# A nanobody against a methionine-rich loop

A methionine, the first of three in a row on one loop, marks the site on this target, a META domain-containing protein from Alphaproteobacteria. The binder is a 117-residue nanobody.

Target: MQEGEWKVVSLGGQNVVTGSPATLLFSEDGQVSGNASCNRLVASYTVRGSEISITPGGTTMMMCPPELMEQEQKMMGLLQAVDTYRIDESGALVLGREAGKQIIARR

Starting nanobody: QVQLQESGGGLVEAGGSLRLSCLGSGLFFDYAALGWFRQAPGKEREFVASINVADGITNYADSVKGRFTISRDNAKNTVYLQMSSLKPEDTAVYYCAGKTRRLKVVWGQGTQVTVSS

Predicted complex (target, then binder):
Amino acid sequence: MQEGEWKVVSLGGQNVVTGSPATLLFSEDGQVSGNASCNRLVASYTVRGSEISITPGGTTMMMCPPELMEQEQKMMGLLQAVDTYRIDESGALVLGREAGKQIIARR
Amino acid sequence: QVQLQESGGGLVEAGGSLRLSCLGSGLFFDYAALGWFRQAPGKEREFVASINVADGITNYADSVKGRFTISRDNAKNTVYLQMSSLKPEDTAVYYCAGKTRRLKVVWGQGTQVTVSS
């Protein structure tokens, strides 16, 4: 999952809004960064096997079209709650165990 | 949640000016960003302008740049939208919005602005 920027395609079982800028980048030094749909985010993460823990660091604080701000709130809530990760057969990053509470991203 | 209250809407001729106000108790304590949005009939609510509480940096939608100015008065717990060179396409309900540090958005009730040709 540390290889390149992941484009978020689904949040909680629903596709992202058209033209969504949402991304995640997992660095080898234990930081995750990206676009949280409206604001830039930084956080720290740890991985043990398939288990992942993400600890929020901070975000920028701008306003965006309402659909992106709503998606941002959903994305940040899901991101804090993820507990597992896997790469599925299509090469997608799947964060979270429970369907309906997952983040799905592609590169 | 602090209630946001807009005022200053009304009927104005094209080319005219209007100033909207957004009042809220603790406005600059409870929110990290404040802004204005608008919704025309049959359209989705769109971003107009915002101000970051900590550093005062402002942002504007392209459609209003050079015509609208967002500002604040910390002592009065008020955010303003100064609208100039108004066009009929600026006709909408205008909403004040506040974004908390946890990225929750709180909306005001809206004030109608009507620009006649």
């Amino acid at each position: 999952m540390q290889e390149g920027e992941w484009k978020v395609v689904s949040l909680g079982g629903q596709n992202v809004v058209t033209g969504s800028p949402a991304t995640l980048l997992f660095s080898e030094d234990g930081q995750v960064s990206g676009n949280a749909s409206c604001n830039r985010l930084v956080a720290s993460y740890t991985v043990r096997g398939s288990e992942i823990s993400i600890t929020p660091g901070g975000t920028t604080m701008m306003m965006c079209p309402p659909e992106l701000m709503e998606q941002e709130q959903k994305m940040m809530g899901l991101l804090q709650a993820v507990d597992t990760y896997r790469i599925d057969e299509s090469g997608a990053l799947v964060l979270g165990r429970e369907a309906g509470k997952q983040i799905i991203a592609r590169r | 949640q602090v209630q946001l209250q807009e005022s200053g809407g009304g009927l104005v001729e094209a080319g005219g000016s209007l100033r909207l106000s957004c009042l809220g108790s603790g406005l600059f304590f409870d929110y990290a960003a404040l802004g204005w949005f608008r919704q025309a009939p049959g359209k989705e609510r769109e971003f107009v302008a915002s101000i970051n509480v900590a550093d005062g940096i402002t942002n504007y939608a392209d459609s209003v740049k050079g015509r609208f100015t967002i500002s604040r008065d910390n002592a009065k717990n008020t955010v303003y939208l100064q609208m100039s060179s108004l066009k009929p396409e600026d006709t909408a309900v205008y909403y004040c919005a506040g974004k908390t540090r946890r990225l929750k958005v709180v909306w005001g009730q809206g004030t109608q602005v009507t620009v006649s040709s």

That methionine is the target's Met61, and the site extends from its loop onto a helix bearing Pro66, Met69 and Glu72. Numbering is sequential along each chain, with no antibody scheme. Each step mutates the incumbent, the best nanobody so far. All structures and binding effects here come from computation rather than experiment.

## CDR1 and CDR3 around the loop

Step 1. Is A33F predicted to harm or help the complex?

Result: Harm it, greatly. In CDR1, Ala33 rests against the target's Met63, whereas the phenylalanine variant has no reliable pose. The ring is probably too bulky for this space.

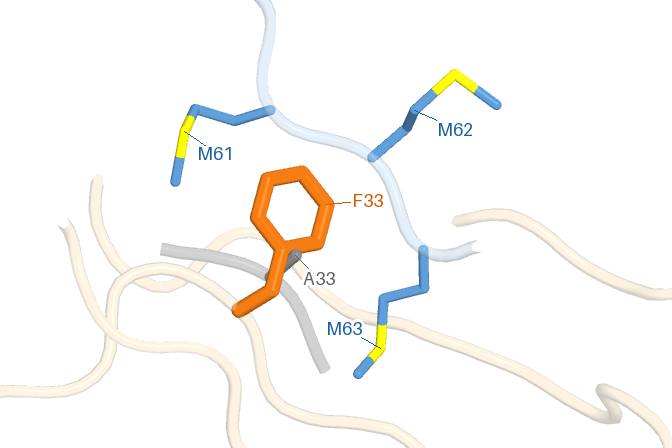
A33F beside target Met61, Met62 and Met63, with the old side chain gray, the new one orange and target residues blue. Throughout, dashed lines are the polar contacts of just the one model drawn; the text goes by what most predictions agree on, which may be fewer bonds.

Step 2. If L103S is made, does predicted binding suffer?

Result: Yes, severely. In CDR3, Leu103 lies against the target's Met61 and Glu72. Serine only grazes the helix, and the binder's Lys99 loses its packing against target Met61 and Met69. A larger side chain may both fill this site and support Lys99.

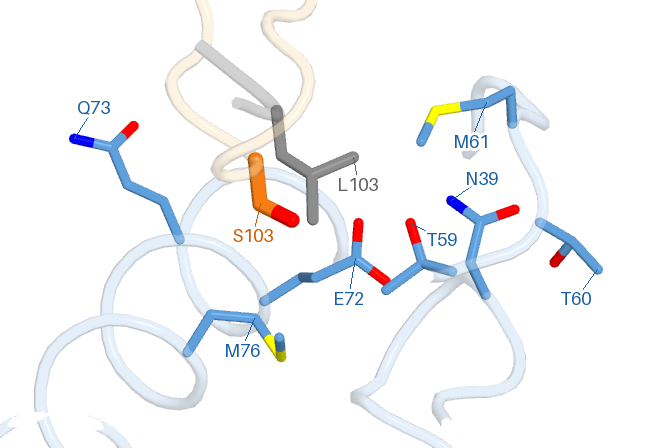
L103S with target Met61, Glu72, Gln73 and Met76.

Step 3. Is the L34N, L103D variant modelled as a tighter or looser binder than the incumbent?

Result: Much looser, with no dependable pose. Aspartate would replace leucine's packing with a negative charge near the target's Glu72. The binder's Leu34 hardly reaches target Met63, but asparagine there could disturb the fold, so either mutation may be responsible.

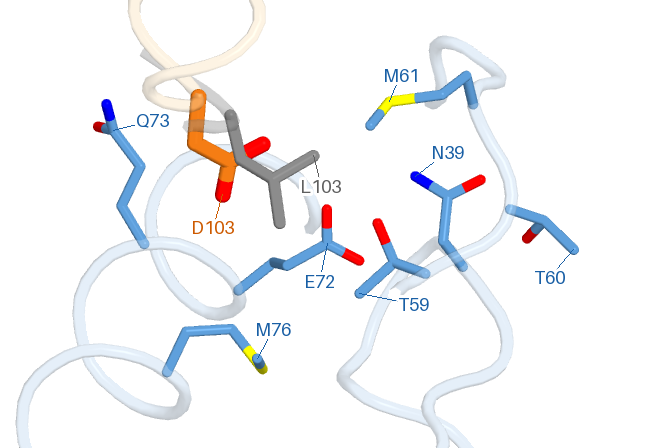
L103D with target Thr59, Met61 and Glu72.

## The CDRs across loop and helix

Step 4. Does the N52K, K104R variant retain less predicted affinity than the incumbent?

Result: No, it holds more, and both mutations carry forward. In CDR2, Lys52 gives up asparagine's hydrogen bond to the target's Met61 backbone. In CDR3, Arg104 packs against target Gln73, which lysine only brushes. The binder's Ala33 also gains target Met61, and Leu103 gains Thr59 and Met76. The added packing may outweigh the lost bond, though neither mutation is tested alone.

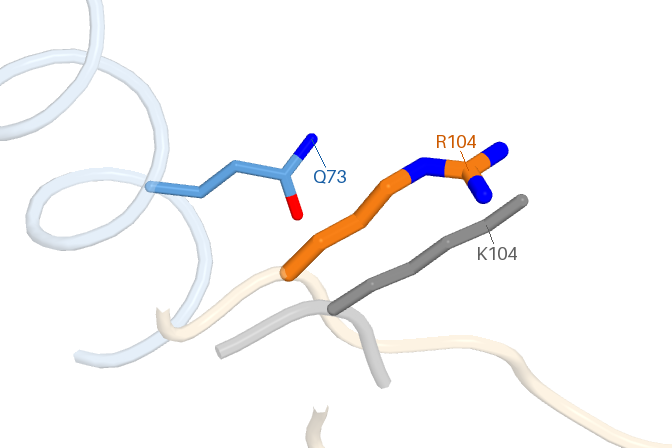
K104R beside target Gln73.

Step 5. Is the A33W variant predicted to bind worse than the incumbent?

Result: Yes, far worse. Ala33 now sits against the target's Met61, and tryptophan leaves no credible pose. As with phenylalanine, an aromatic ring seems to crowd the loop.

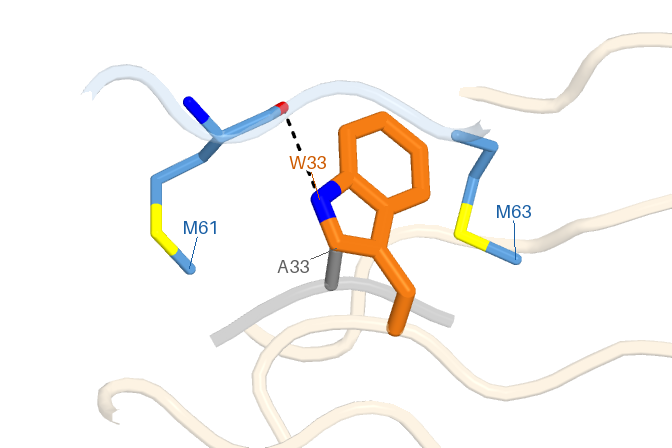
A33W with target Met61 and Met63.

## CDR3 and its neighbours near Glu72

Step 6. Are K99I and R101I together expected to make the binder stickier?

Result: No, far less sticky, with no settled pose. Lys99 lies against the target's Met61 and Met69, hydrogen-bonds to the Met62 backbone and forms a salt bridge with Glu72. Isoleucine can make neither polar link. Arg101 only skims target Thr59 and Met61, so losing lysine is the likelier cause.

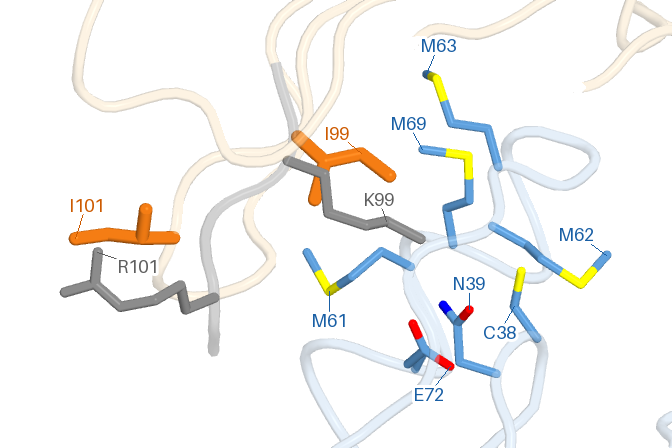
K99I and R101I with target Met61, Met62, Met69 and Glu72.

Step 7. Is K99S with V105I harmful or helpful to the modelled complex?

Result: Very harmful, and no trustworthy pose emerges. Serine lacks lysine's reach and charge. Val105 touches the target's Met69 and makes a backbone hydrogen bond to Gln73, an arrangement that isoleucine might also upset.

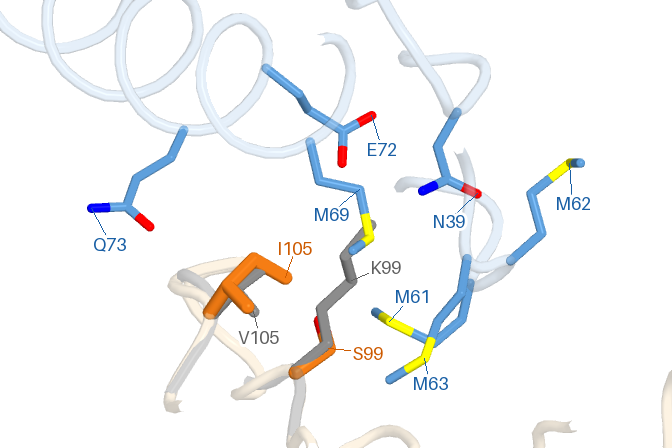
K99S and V105I laid onto the earlier design's pose, with target Met62, Met69, Glu72 and Gln73.

Step 8. If G98L and L103Y are made, does computed binding suffer?

Result: Yes, badly. Tyr103 keeps leucine's target partners, adds Gln73 and hydrogen-bonds to Thr59, while binder position 98 still scarcely meets Met63. However, the binder's Ala33 and Lys99 lose their packing on Met61, and Val105 loses its bond to Gln73. Either larger side chain may displace its neighbours.

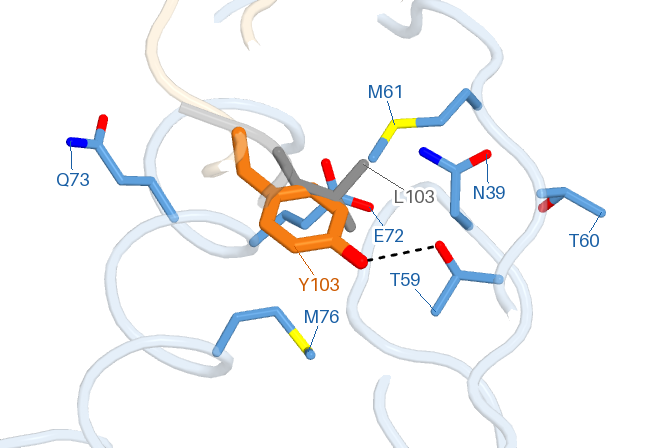
L103Y with target Thr59, Met61, Glu72, Gln73 and Met76.

Step 9. Relative to the incumbent, is R102H predicted to bind more tightly or more loosely?

Result: Neither; it is about level, and the incumbent stays. Arg102 brushes the target's Met76 and Gln80, and histidine makes no lasting contact, though the binder's Leu103 gains target Asn39. Position 102 appears peripheral.

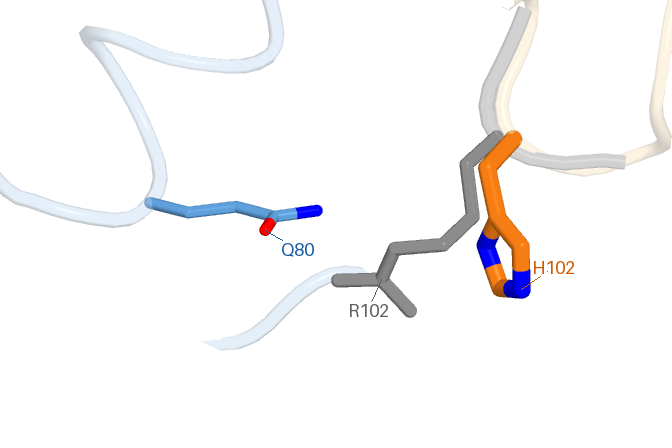
R102H near target Gln80.

Step 10. Does the A33Y, K99R variant retain less computed affinity?

Result: Yes, far less, and its placement is uncertain. Tyrosine puts another ring where alanine meets the target's Met61. Arginine keeps the charge but may not fit lysine's place between target Met62 and Glu72. This pair cannot show whether arginine alone is tolerated.

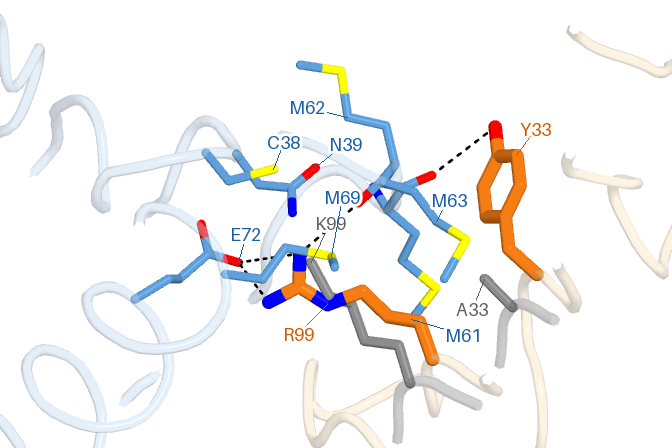
K99R and A33Y with target Met61, Met62, Met63 and Glu72.

Step 11. Is K99L worse at binding than the incumbent in the model?

Result: Yes, worse. Leucine packs against the target's Met61 and Met63 but forfeits Met69, the Met62 hydrogen bond and the Glu72 salt bridge. The binder's Ala33, Leu103 and Val105 also lose contacts. This lone mutation suggests that hydrophobic packing cannot replace lysine's charged tip, even among methionines.

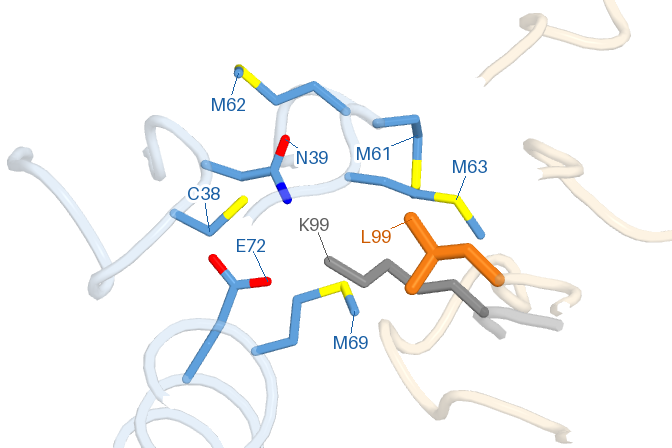
K99L with target Met61, Met62, Met63 and Glu72.

Step 12. Is L103H expected to make the binder stickier?

Result: Yes, stickier, and it becomes the incumbent. Histidine keeps leucine's packing against the target's Thr59, Met61 and Glu72, trades Met76 for Asn39, and hydrogen-bonds to Thr59 and Glu72. Elsewhere in the binder, Lys99 gains target Met63, while Ala33 loses Met61 and Val105 its Gln73 bond. A compact polar ring seems to suit this partly polar patch.

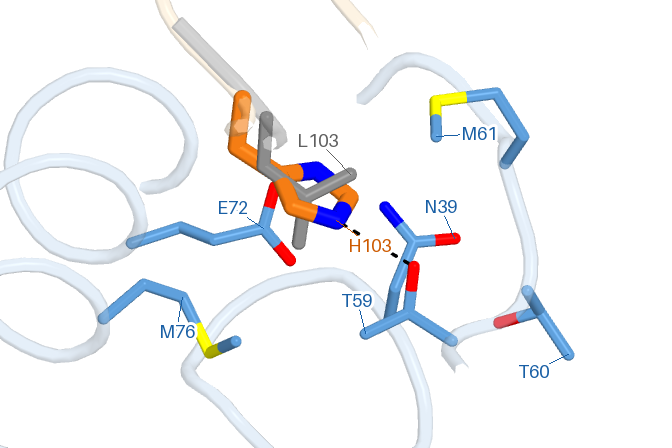
L103H with target Asn39, Thr59, Met61 and Glu72.

## Around Met63 and Met69

Step 13. Is A33I with L34M predicted to be harmful or helpful?

Result: Helpful, and both carry forward. Ala33 at this point packs only against the target's Met63, whereas isoleucine spans Met61, Met62 and Met63. The binder's Val105 regains its Gln73 bond, and Lys99 leaves Met63. Position 34 remains marginal to the interface. A branched aliphatic side chain plausibly fits where rings do not, although Met34 may contribute indirectly.

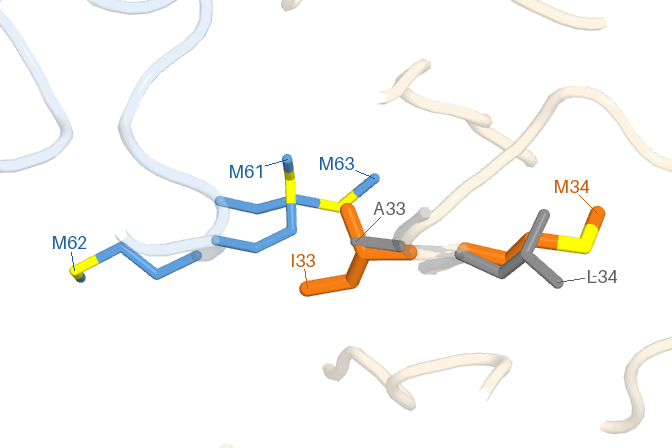
A33I and L34M with target Met61, Met62 and Met63.

Step 14. If V105Y is made, does modelled binding suffer?

Result: Yes, greatly. Tyrosine keeps valine's contacts with the target's Met69 and Gln73 and adds a hydrogen bond to Glu72. But the binder's Lys99 loses its Met62 bond, His103 loses its Asn39 packing and Thr59 bond, and Glu44 approaches the target's like-charged Glu67. The new bond apparently comes at the expense of more valuable ones.

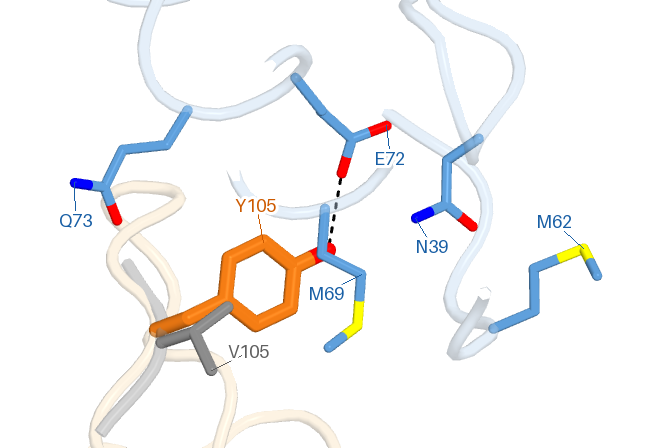
V105Y with target Met69, Glu72 and Gln73.

Step 15. Is the S50R, G98L variant computed to be a tighter or looser binder?

Result: Much looser. Both original residues lie at the edge of the target's Met63. Arg50 merely grazes Met61 and Met63, Leu98 finds no stable partner, and the binder's Lys99 loses its Met61 packing. That loss also accompanies G98L in step 8, which casts suspicion on leucine without isolating it.

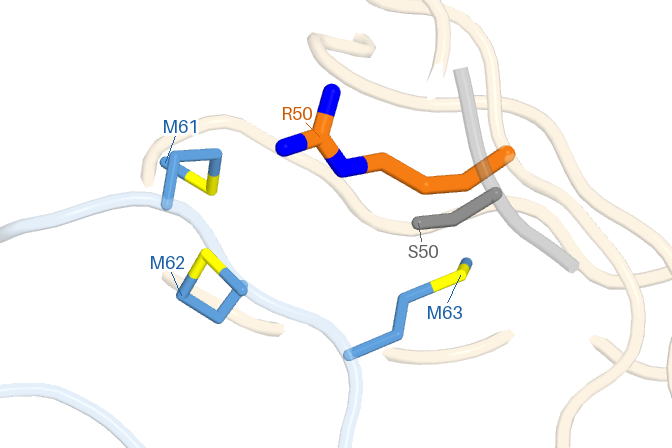
S50R with target Met61, Met62 and Met63.

Step 16. Does the I33A, A97W variant retain less predicted affinity?

Result: Yes, far less, with no convincing pose. Alanine gives up isoleucine's reach across the target's methionines, and tryptophan replaces an alanine that hardly contacts Met63. Earlier designs dock with Ala33, so crowding by Trp97 probably contributes.

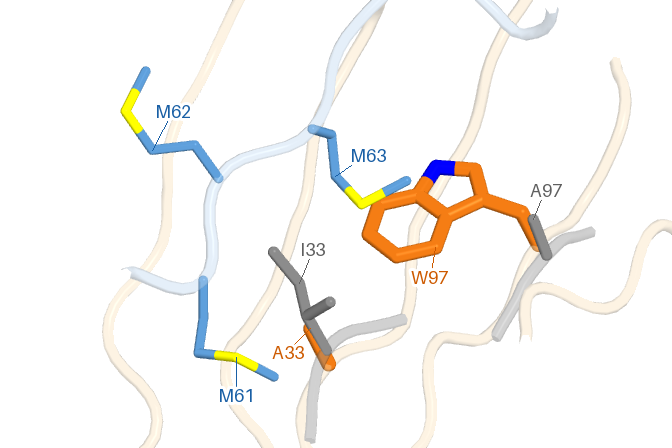
I33A and A97W with target Met61, Met62 and Met63.

Step 17. Is the S50I, R101E variant expected to bind worse than the incumbent?

Result: Yes, far worse. Ile50 packs against the target's Met63 more closely than serine, but framework Phe47 loses that contact, and the binder's Glu44 nears target Glu67. Glu101, like arginine, only skims Met61. Displacing Phe47 or reversing the charge may matter; the contacts do not settle which.

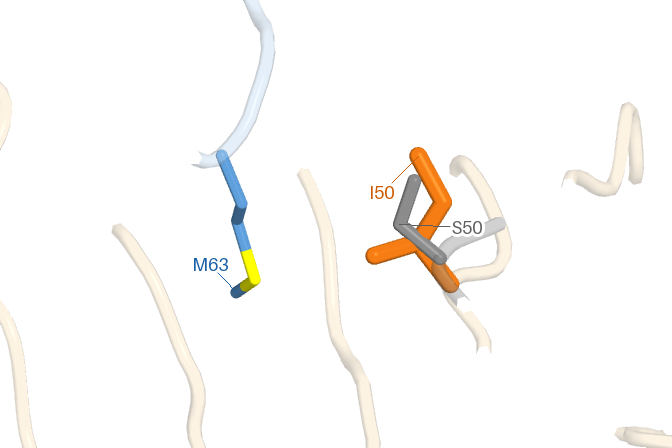
S50I beside target Met63.

## The whole interface

The best design comes from step 13 and carries A33I, L34M, N52K, L103H and K104R. It is predicted to bind far better than the start, with a confidently modelled interface.

Final nanobody: QVQLQESGGGLVEAGGSLRLSCLGSGLFFDYAIMGWFRQAPGKEREFVASIKVADGITNYADSVKGRFTISRDNAKNTVYLQMSSLKPEDTAVYYCAGKTRRHRVVWGQGTQVTVSS

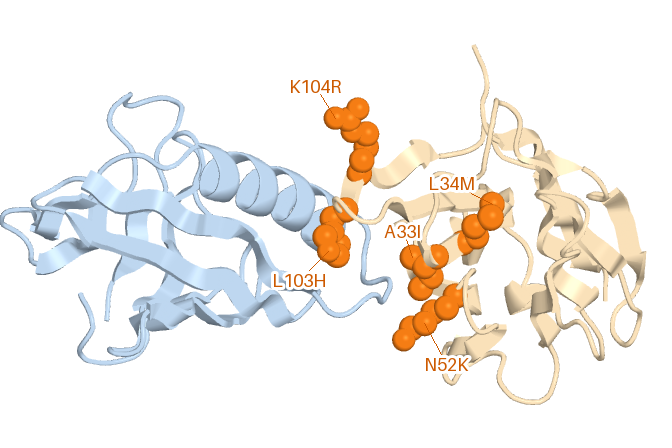
The final complex, with the target pale blue, the binder pale orange and side chains that differ from the start as orange spheres.

The predictions favor hydrophobic cover for the target's methionines, combined with well-placed polar groups. On the binder, position 33 suits a medium aliphatic side chain, while framework Phe37, Phe47 and Trp107 together cover target Met63, Pro66 and Met69. Position 99 favors lysine, which links the target's Met62 backbone to Glu72, and position 103 favors histidine, which bonds to Thr59 and Glu72. Arg104 and Val105 hold the target helix at Gln73.

The predictions disfavor aromatic rings at 33, leucine at 99, serine at 103 and tyrosine at 105. Aspartate at 103 and bulk at 50, 97 or 98 also look risky, though they appear only in paired mutations. Above all, a new contact is worth weighing against what it costs the binder's residues 99 and 103.